Student: The target is a gamma-glutamylcyclotransferase AIG2-like domain-containing protein from Vibrionaceae, possibly just one domain: MYLFGYGSLMNPASRALTGDSGWACPVTVSGLSRHWSNVSEAFISPLVVLEGEGECNGVLVNIDPGSLPDFDRREAGYQRLQLAESNIVLPEDVILDGPVYVYVADARRAPDADKPIAQSYVDTVMAGCLRYSTDFARAFLTTTQGWEGAYHNDRSAPRYPRVAGVSDQDRIEIDRLMQNHLQGVVAPSVNF

The starting minibinder has 64 residues: VTEEEVFKIQKEVAQDILELPDRAALRELQFELDEIHRNNGNDPDGAAEKLRALLERVREAKRQ

Modelled complex:
Amino acid sequence: MYLFGYGSLMNPASRALTGDSGWACPVTVSGLSRHWSNVSEAFISPLVVLEGEGECNGVLVNIDPGSLPDFDRREAGYQRLQLAESNIVLPEDVILDGPVYVYVADARRAPDADKPIAQSYVDTVMAGCLRYSTDFARAFLTTTQGWEGAYHNDRSAPRYPRVAGVSDQDRIEIDRLMQNHLQGVVAPSVNF
Amino acid sequence: VTEEEVFKIQKEVAQDILELPDRAALRELQFELDEIHRNNGNDPDGAAEKLRALLERVREAKRQ
């Protein structure tokens, strides 16, 4: 069976902290919309996906069915949804031999100063994306909503607890990609 | 306790968890860390106390 990972599951080192890390495959799923969302009691806004129109890049992770209770325990408060295979754009040589699940939210709320987008979380996800390609990292940026919300650079004291597999070189590339992306998002009327 | 102190303790716990050789112990201790994180905005002083206790348990696990 498979899980669709749209956040930290895209980072192999972070993924290994939460369960068995088997085969993983980069994909794009239609019918999901990824958001930064102020939905937890933590000091950050996590990533969520909602059902809807849109595309969302991420990874399929092959999991042992015996590991599913561990994932359900971690994703308490979300609904586990089975994805239709027709909504999944697979690499040409990949064939799925079981169902694909994703954990979805039912609402979203913009990040604010108390629960901002945390740089440490962005770093973790982007480092995972960069293991595939720069274009995959750009797709994460362009298909994620909520970037206009509050943003906090917490690298010196990470608010996100599963920062793993993020090199200094990754941080340099992440900063470059983020700067280019945010110039396109946060200044629509003040591009002088 | 300040928010910054909470996150510094959390960083130590997270770094020490990464070094654990026992994957089952790693995952259970990581789950506890994630639970503390998920609620730390409600009670930062309580989160710091739980993080200090968790740090001791992680360090004991590293010694085995």
């Amino acid at each position: 069976m498979y899980l669709f990972g749209y956040g930290s599951l895209m980072n192999p080192a972070s993924r290994a902290l939460t369960g068995d890390s088997g085969w993983a495959c980069p994909v794009t799923v239609s019918g999901l919309s990824r958001h930064w969302s102020n939905v937890s009691e933590a000091f950050i806004s996590p990533l969520v996906v909602l059902e809807g129109e849109g595309e969302c890049n991420g990874v399929l992770v092959n999991i042992d069915p015996g590991s599913l209770p561990d994932f359900d325990r971690r994703e308490a408060g979300y609904q586990r949804l089975q994805l239709a295979e027709s909504n999944i754009v697979l690499p040409e040589d990949v064939i799925l031999d079981g169902p694909v699940y994703v954990y979805v939210a039912d609402a979203r709320r913009a990040p604010d100063a108390d629960k901002p987008i945390a740089q440490s979380y962005v770093d973790t996800v982007m480092a995972g994306c960069l293991r595939y390609s720069t274009d995959f990292a750009r797709a994460f940026l362009t298909t994620t909503q909520g970037w206009e919300g509050a943003y906090h650079n917490d690298r010196s004291a990470p608010r996100y607890p599963r920062v793993a597999g993020v090199s200094d070189q990754d941080r340099i590339e992440i900063d470059r990609l983020m700067q280019n992306h945010l110039q396109g998002v946060v200044a629509p009327s003040v591009n002088f | 306790v300040t928010e910054e102190e909470v996150f510094k303790i959390q960083k130590e716990v997270a770094q020490d968890i990464l070094e654990l050789p026992d994957r089952a112990a790693l995952r259970e201790l990581q789950f506890e860390l994630d639970e503390i994180h998920r609620n730390n905005g409600n009670d930062p002083d309580g989160a710091a106390e739980k993080l200090r206790a968790l740090l001791e348990r992680v360090r004991e696990a590293k010694r085995q």

How does it sit?

Tutor: All structures and outcomes here are predictions, not experimental measurements. On the binder's first helix, Phe7 rests against target Phe43, Ala157 and Arg159, while Gln10 hydrogen-bonds to the target backbone. Its second helix covers target Leu17 and Pro161 and forms salt bridges with target Asp20, Arg73, Arg74 and Arg162.

Student: What do the binder substitutions F7N and N42G do in round one?

Tutor: They are predicted to weaken binding greatly, so the start remains the running best. The binder gives up Phe7's ring and loop residue Asn42, which hydrogen-bonds to target Glu41. No reliable pose emerges to show which loss matters.

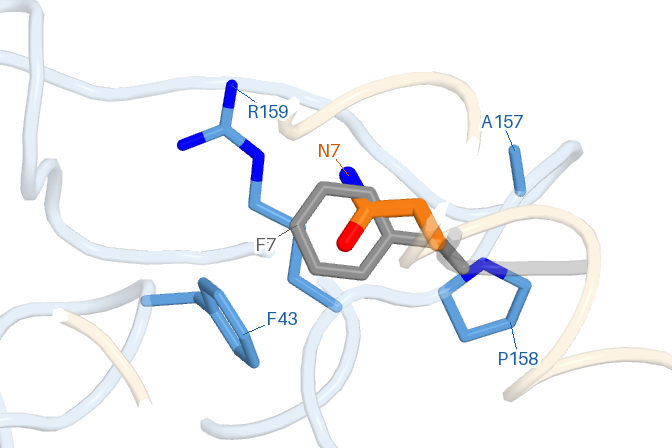
F7N beside target Phe43, Ala157 and Arg159, with the old side chain gray, the new orange and target residues blue. The close-ups each come from a single predicted structure, whose polar contacts are dashed; the text goes by what most predictions agree on, which may be fewer bonds.

Student: And L18F, in the first helix?

Tutor: The modelled interface improves, giving a new running best. Oddly, the new ring only grazes target Leu17, which the leucine lies against. Binder Gln30 gains a hydrogen bond to target Pro161's backbone, but other contacts disappear, so the cause is unclear.

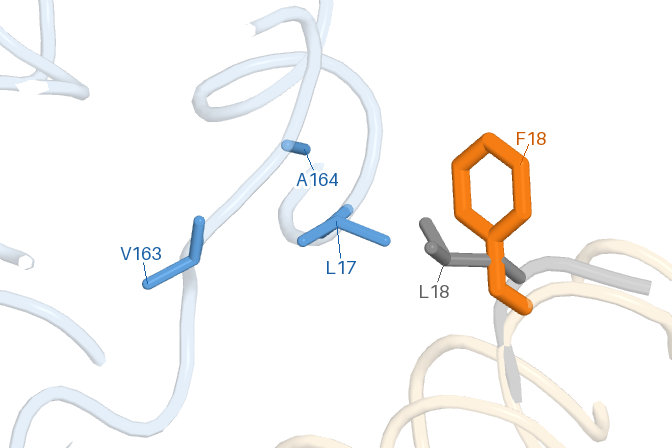
L18F with target Leu17, Val163 and Ala164.

Student: What about A14H, one turn away?

Tutor: It comes out far behind in the prediction and is dropped. Binder Ala14 just brushes target Pro161, and the variant cannot be placed confidently. Perhaps histidine is too bulky for that space.

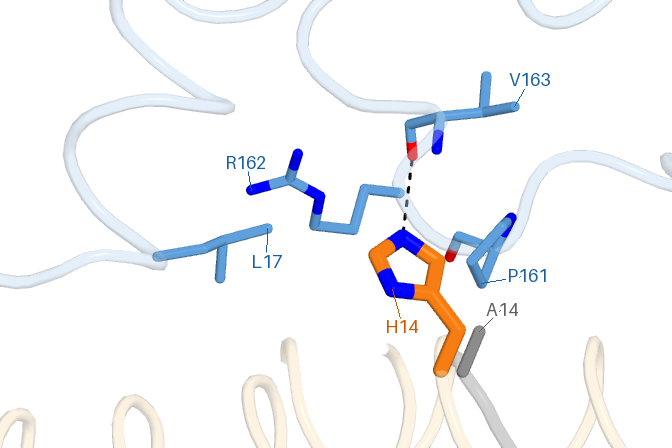
A14H near target Leu17, Pro161 and Arg162.

Student: How do K11D and L20I fare?

Tutor: The pair is predicted to strengthen binding and is carried forward. Binder Asp11 touches target Pro158 more lightly than lysine does, while loop position 20 has no lasting contact either way. Less positive charge might suit this arginine-rich site, but neither substitution is isolated.

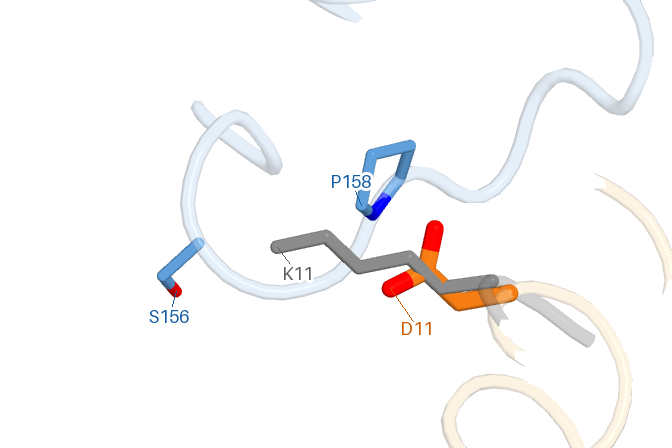
K11D beside target Ser156 and Pro158.

Student: Round five brings E3L and G41M. What happens?

Tutor: This design is predicted to bind more tightly and becomes the running best. Binder Glu3's salt bridge to target Arg159 goes, as does binder Gly41's backbone hydrogen bond with target Glu41. Instead, Leu3 in the first helix and Met41 in the loop both meet target Phe43. Covering that ring with nonpolar side chains plausibly outweighs the losses.

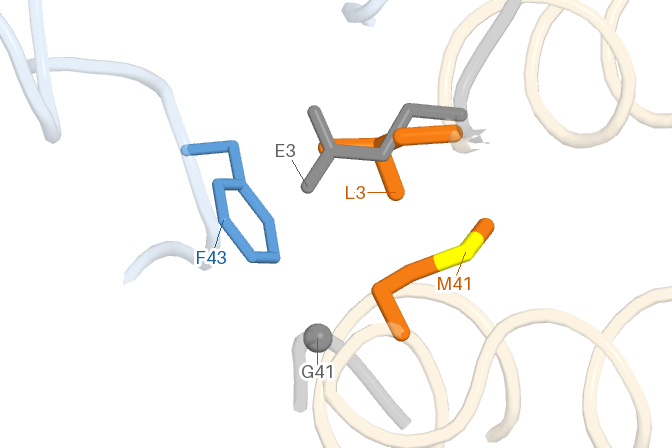
G41M and E3L around target Phe43, with the old binder laid onto the new pose.

Student: And D11S with Q15K, both in the first helix?

Tutor: Predicted binding is about the same, so neither is kept. Serine contacts target Pro158 just as aspartate does, and binder position 15 loses only a glancing touch on target Val163.

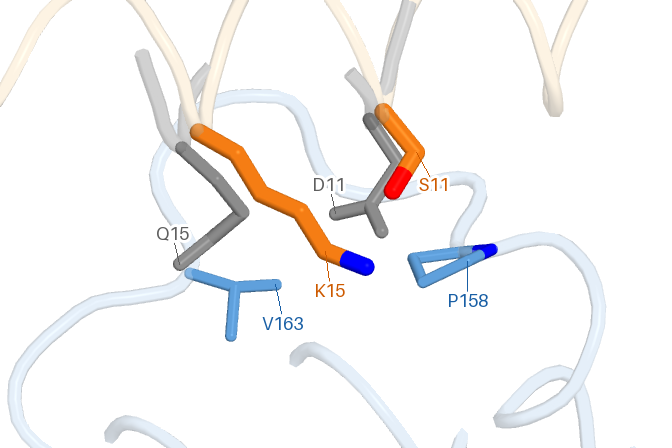
D11S and Q15K with target Pro158 and Val163.

Student: What do R27M and Q30L do in the second helix?

Tutor: The modelled interface deteriorates sharply. Binder Arg27's salt bridge to target Asp70 gives way to methionine against target Leu17. Binder Leu30 still meets target Leu17 and Arg162, but its side chain cannot make glutamine's hydrogen bond to the Pro161 backbone. Either polar loss could matter, and the pair is discarded.

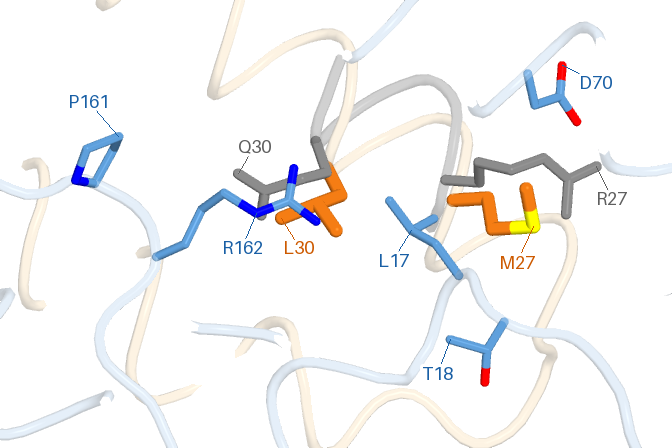
R27M and Q30L among target Leu17, Asp70, Pro161 and Arg162.

Student: How about F7I with N42F?

Tutor: They fall far behind the running best in the prediction. Binder Ile7 reaches the same target residues as phenylalanine, and Phe42 settles against target Glu41. Binder Lys8 and Asp11 lose their packing, but the contacts don't clearly explain so large a drop.

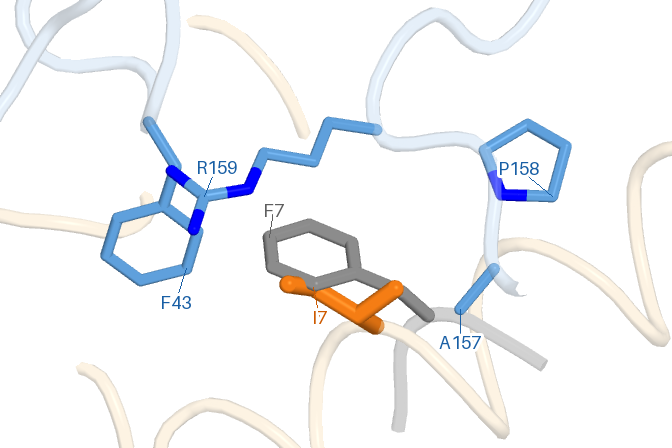
F7I with target Phe43, Ala157 and Arg159.

Student: And K8E alone, in the first helix?

Tutor: It is predicted to weaken binding substantially, so lysine stays. Binder Lys8 leans on target Ala157, whereas glutamate finds no stable partner, and binder Phe7 loses Ala157 too. Lysine's long hydrocarbon stem may help seat this helix.

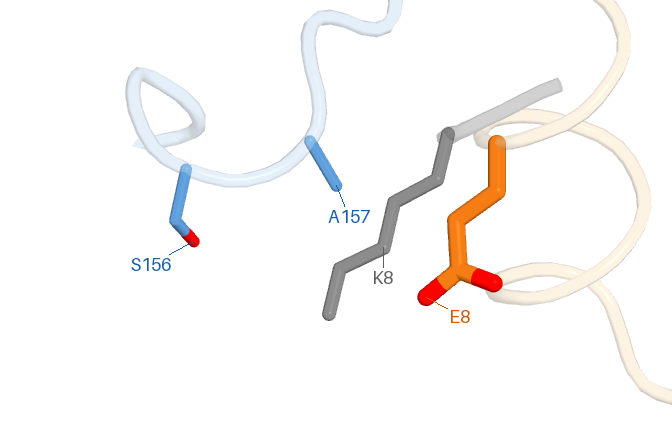
K8E near target Ser156 and Ala157.

Student: What comes of F7L and D11Y in round ten?

Tutor: The variant is predicted to bind much more weakly and is set aside. Binder Leu7 keeps target Arg159 but misses Phe43 and Ala157, while Tyr11 preserves the contact with target Pro158. That points toward the lost phenylalanine, without clearing the tyrosine.

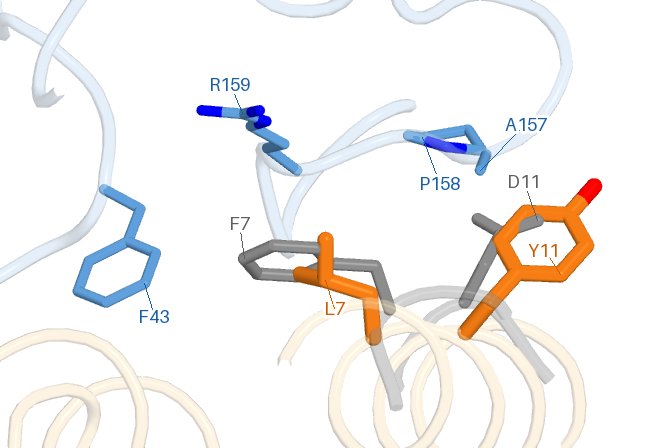
F7L and D11Y beside target Phe43, Ala157, Pro158 and Arg159.

Student: What does E4W do, early in the first helix?

Tutor: Predicted binding weakens greatly, and the running best stands. Binder Glu4 lies against target Ala157, and with tryptophan there is no dependable pose. The large ring may not fit, though that is an inference.

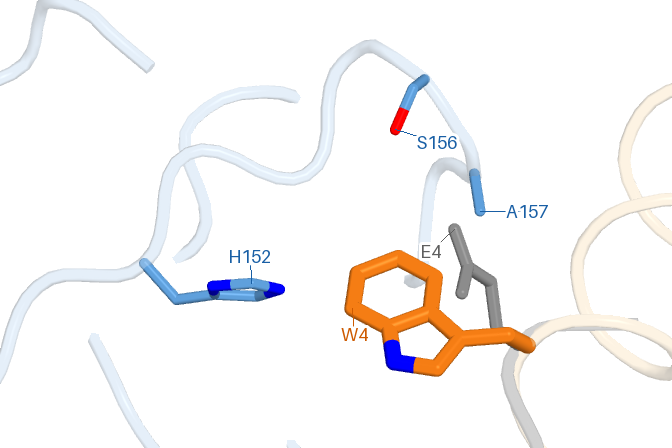
E4W laid onto the earlier pose, near target His152, Ser156 and Ala157.

Student: And D11F with F18L?

Tutor: They come out roughly level in the prediction and are not adopted. Binder Phe11 maintains contact with target Pro158. Binder Phe18 by now rests on target Leu17 and Ala164, while leucine only skims Leu17. Since L18F helps alone earlier, Phe11 may offset its reversal, or the ring may matter less here.

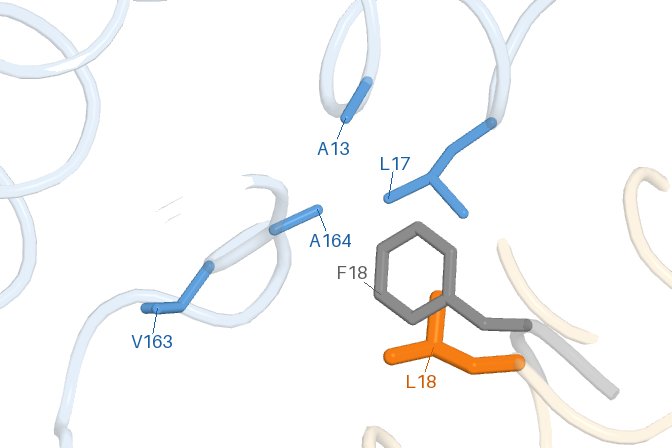
F18L with target Ala13, Leu17, Val163 and Ala164.

Student: What if F7L comes with Q30Y?

Tutor: The modelled interface deteriorates badly, and both are dropped. Binder Tyr30 adds a hydrogen bond to target Arg162's backbone, but Leu7 again misses target Ala157, as does binder Lys8. An extra hydrogen bond does not guarantee a better interface.

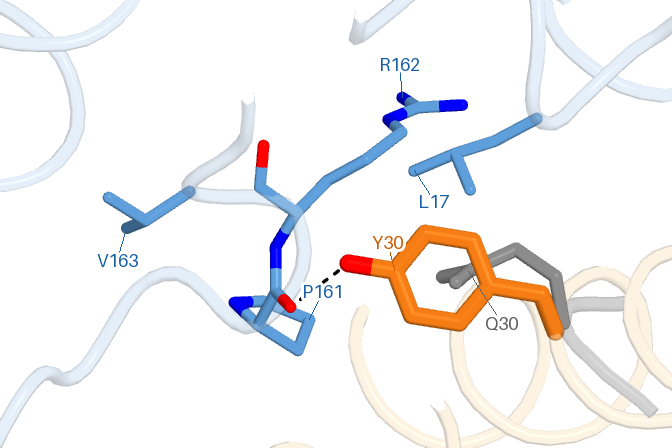
Q30Y beside target Leu17, Pro161 and Arg162.

Student: How do Q10A and R23Y compare?

Tutor: They land far behind the running best in the prediction. Binder Gln10 hydrogen-bonds to target Arg159's backbone and touches Pro161, while Arg23, in the binder's second helix, bonds to target Ala16's backbone. Neither replacement holds a contact, so losing either anchor could be responsible.

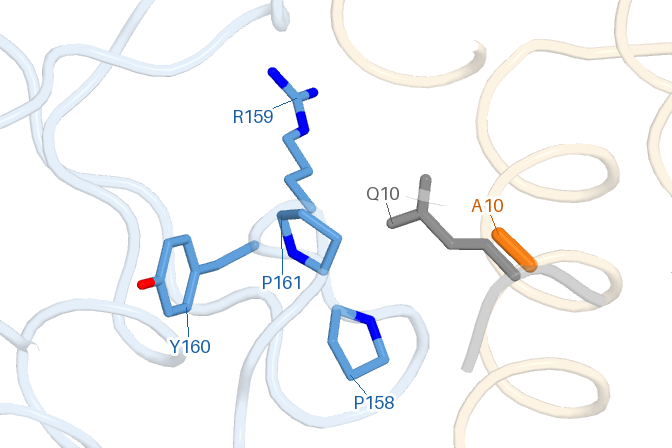
Q10A alongside target Pro158, Arg159, Tyr160 and Pro161.

Student: And E4R with E28Y?

Tutor: Much weaker binding is predicted, so neither stays. The pose changes, with binder Arg4 forming a salt bridge to target Asp97. Binder Glu28, though near the like-charged target Asp70, pairs with target Arg73, and tyrosine makes no persistent contact in its place. The new arrangement apparently fails to compensate.

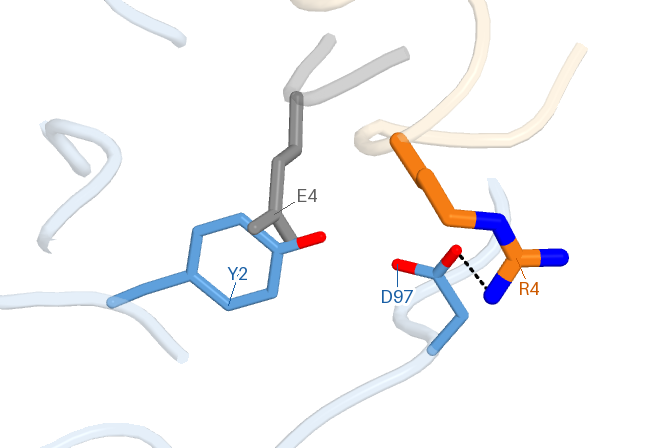
E4R near target Tyr2 and Asp97, with the old binder laid onto the new pose.

Student: What about F7Q and L33Q?

Tutor: Together they are predicted to weaken binding severely, leaving no trustworthy pose. Glutamine replaces both binder Phe7 and Leu33, which sits against target Pro161 from the second helix. Polar amides probably suit those nonpolar contacts poorly.

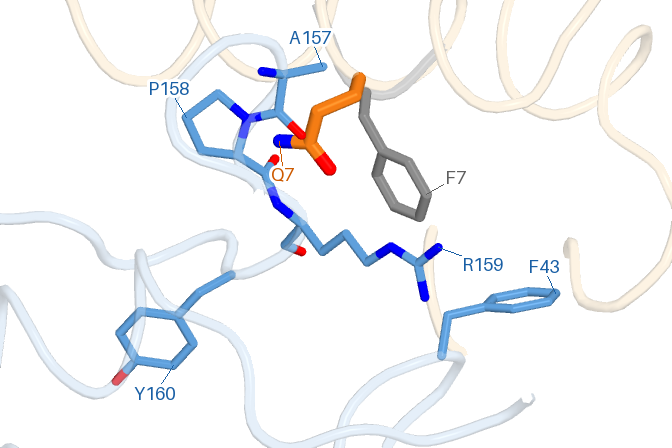
F7Q laid onto the earlier pose, beside target Phe43, Ala157 and Arg159.

Student: Which design is best overall?

Tutor: The round-five design, carrying E3L, K11D, L18F, L20I and G41M. It comes out far ahead of the start in the prediction, with a confidently modelled interface: VTLEEVFKIQDEVAQDIFEIPDRAALRELQFELDEIHRNNMNDPDGAAEKLRALLERVREAKRQ

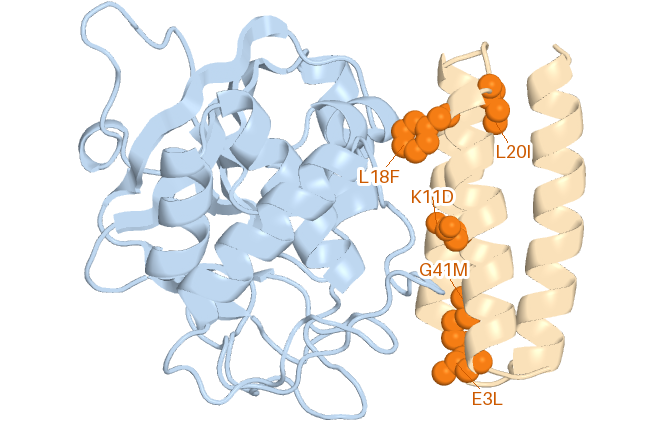
The final complex, with the target pale blue, the binder pale orange and side chains that differ from the start as orange spheres.

Student: So what does this target want from a binder?

Tutor: The predictions favor nonpolar cover for target Phe43, from binder Leu3, Phe7 and Met41, with binder Phe18 on target Leu17 and Leu33 on target Pro161. Around these, they favor hydrogen bonds to the target backbone from binder Gln10, Arg23, Gln30 and His37, and salt bridges from binder Arg27, Glu28 and Asp34 to target Asp70, Arg73 and Arg162, respectively. Much of this rests on paired substitutions or contacts alone. Binder position 11 appears fairly tolerant.

They disfavor histidine at binder position 14, tryptophan at 4 and glutamate at 8, each tested alone. Every variant replacing Phe7 also falls far behind, though always with another substitution, so the safer predicted choice is to keep that ring along with the polar anchors.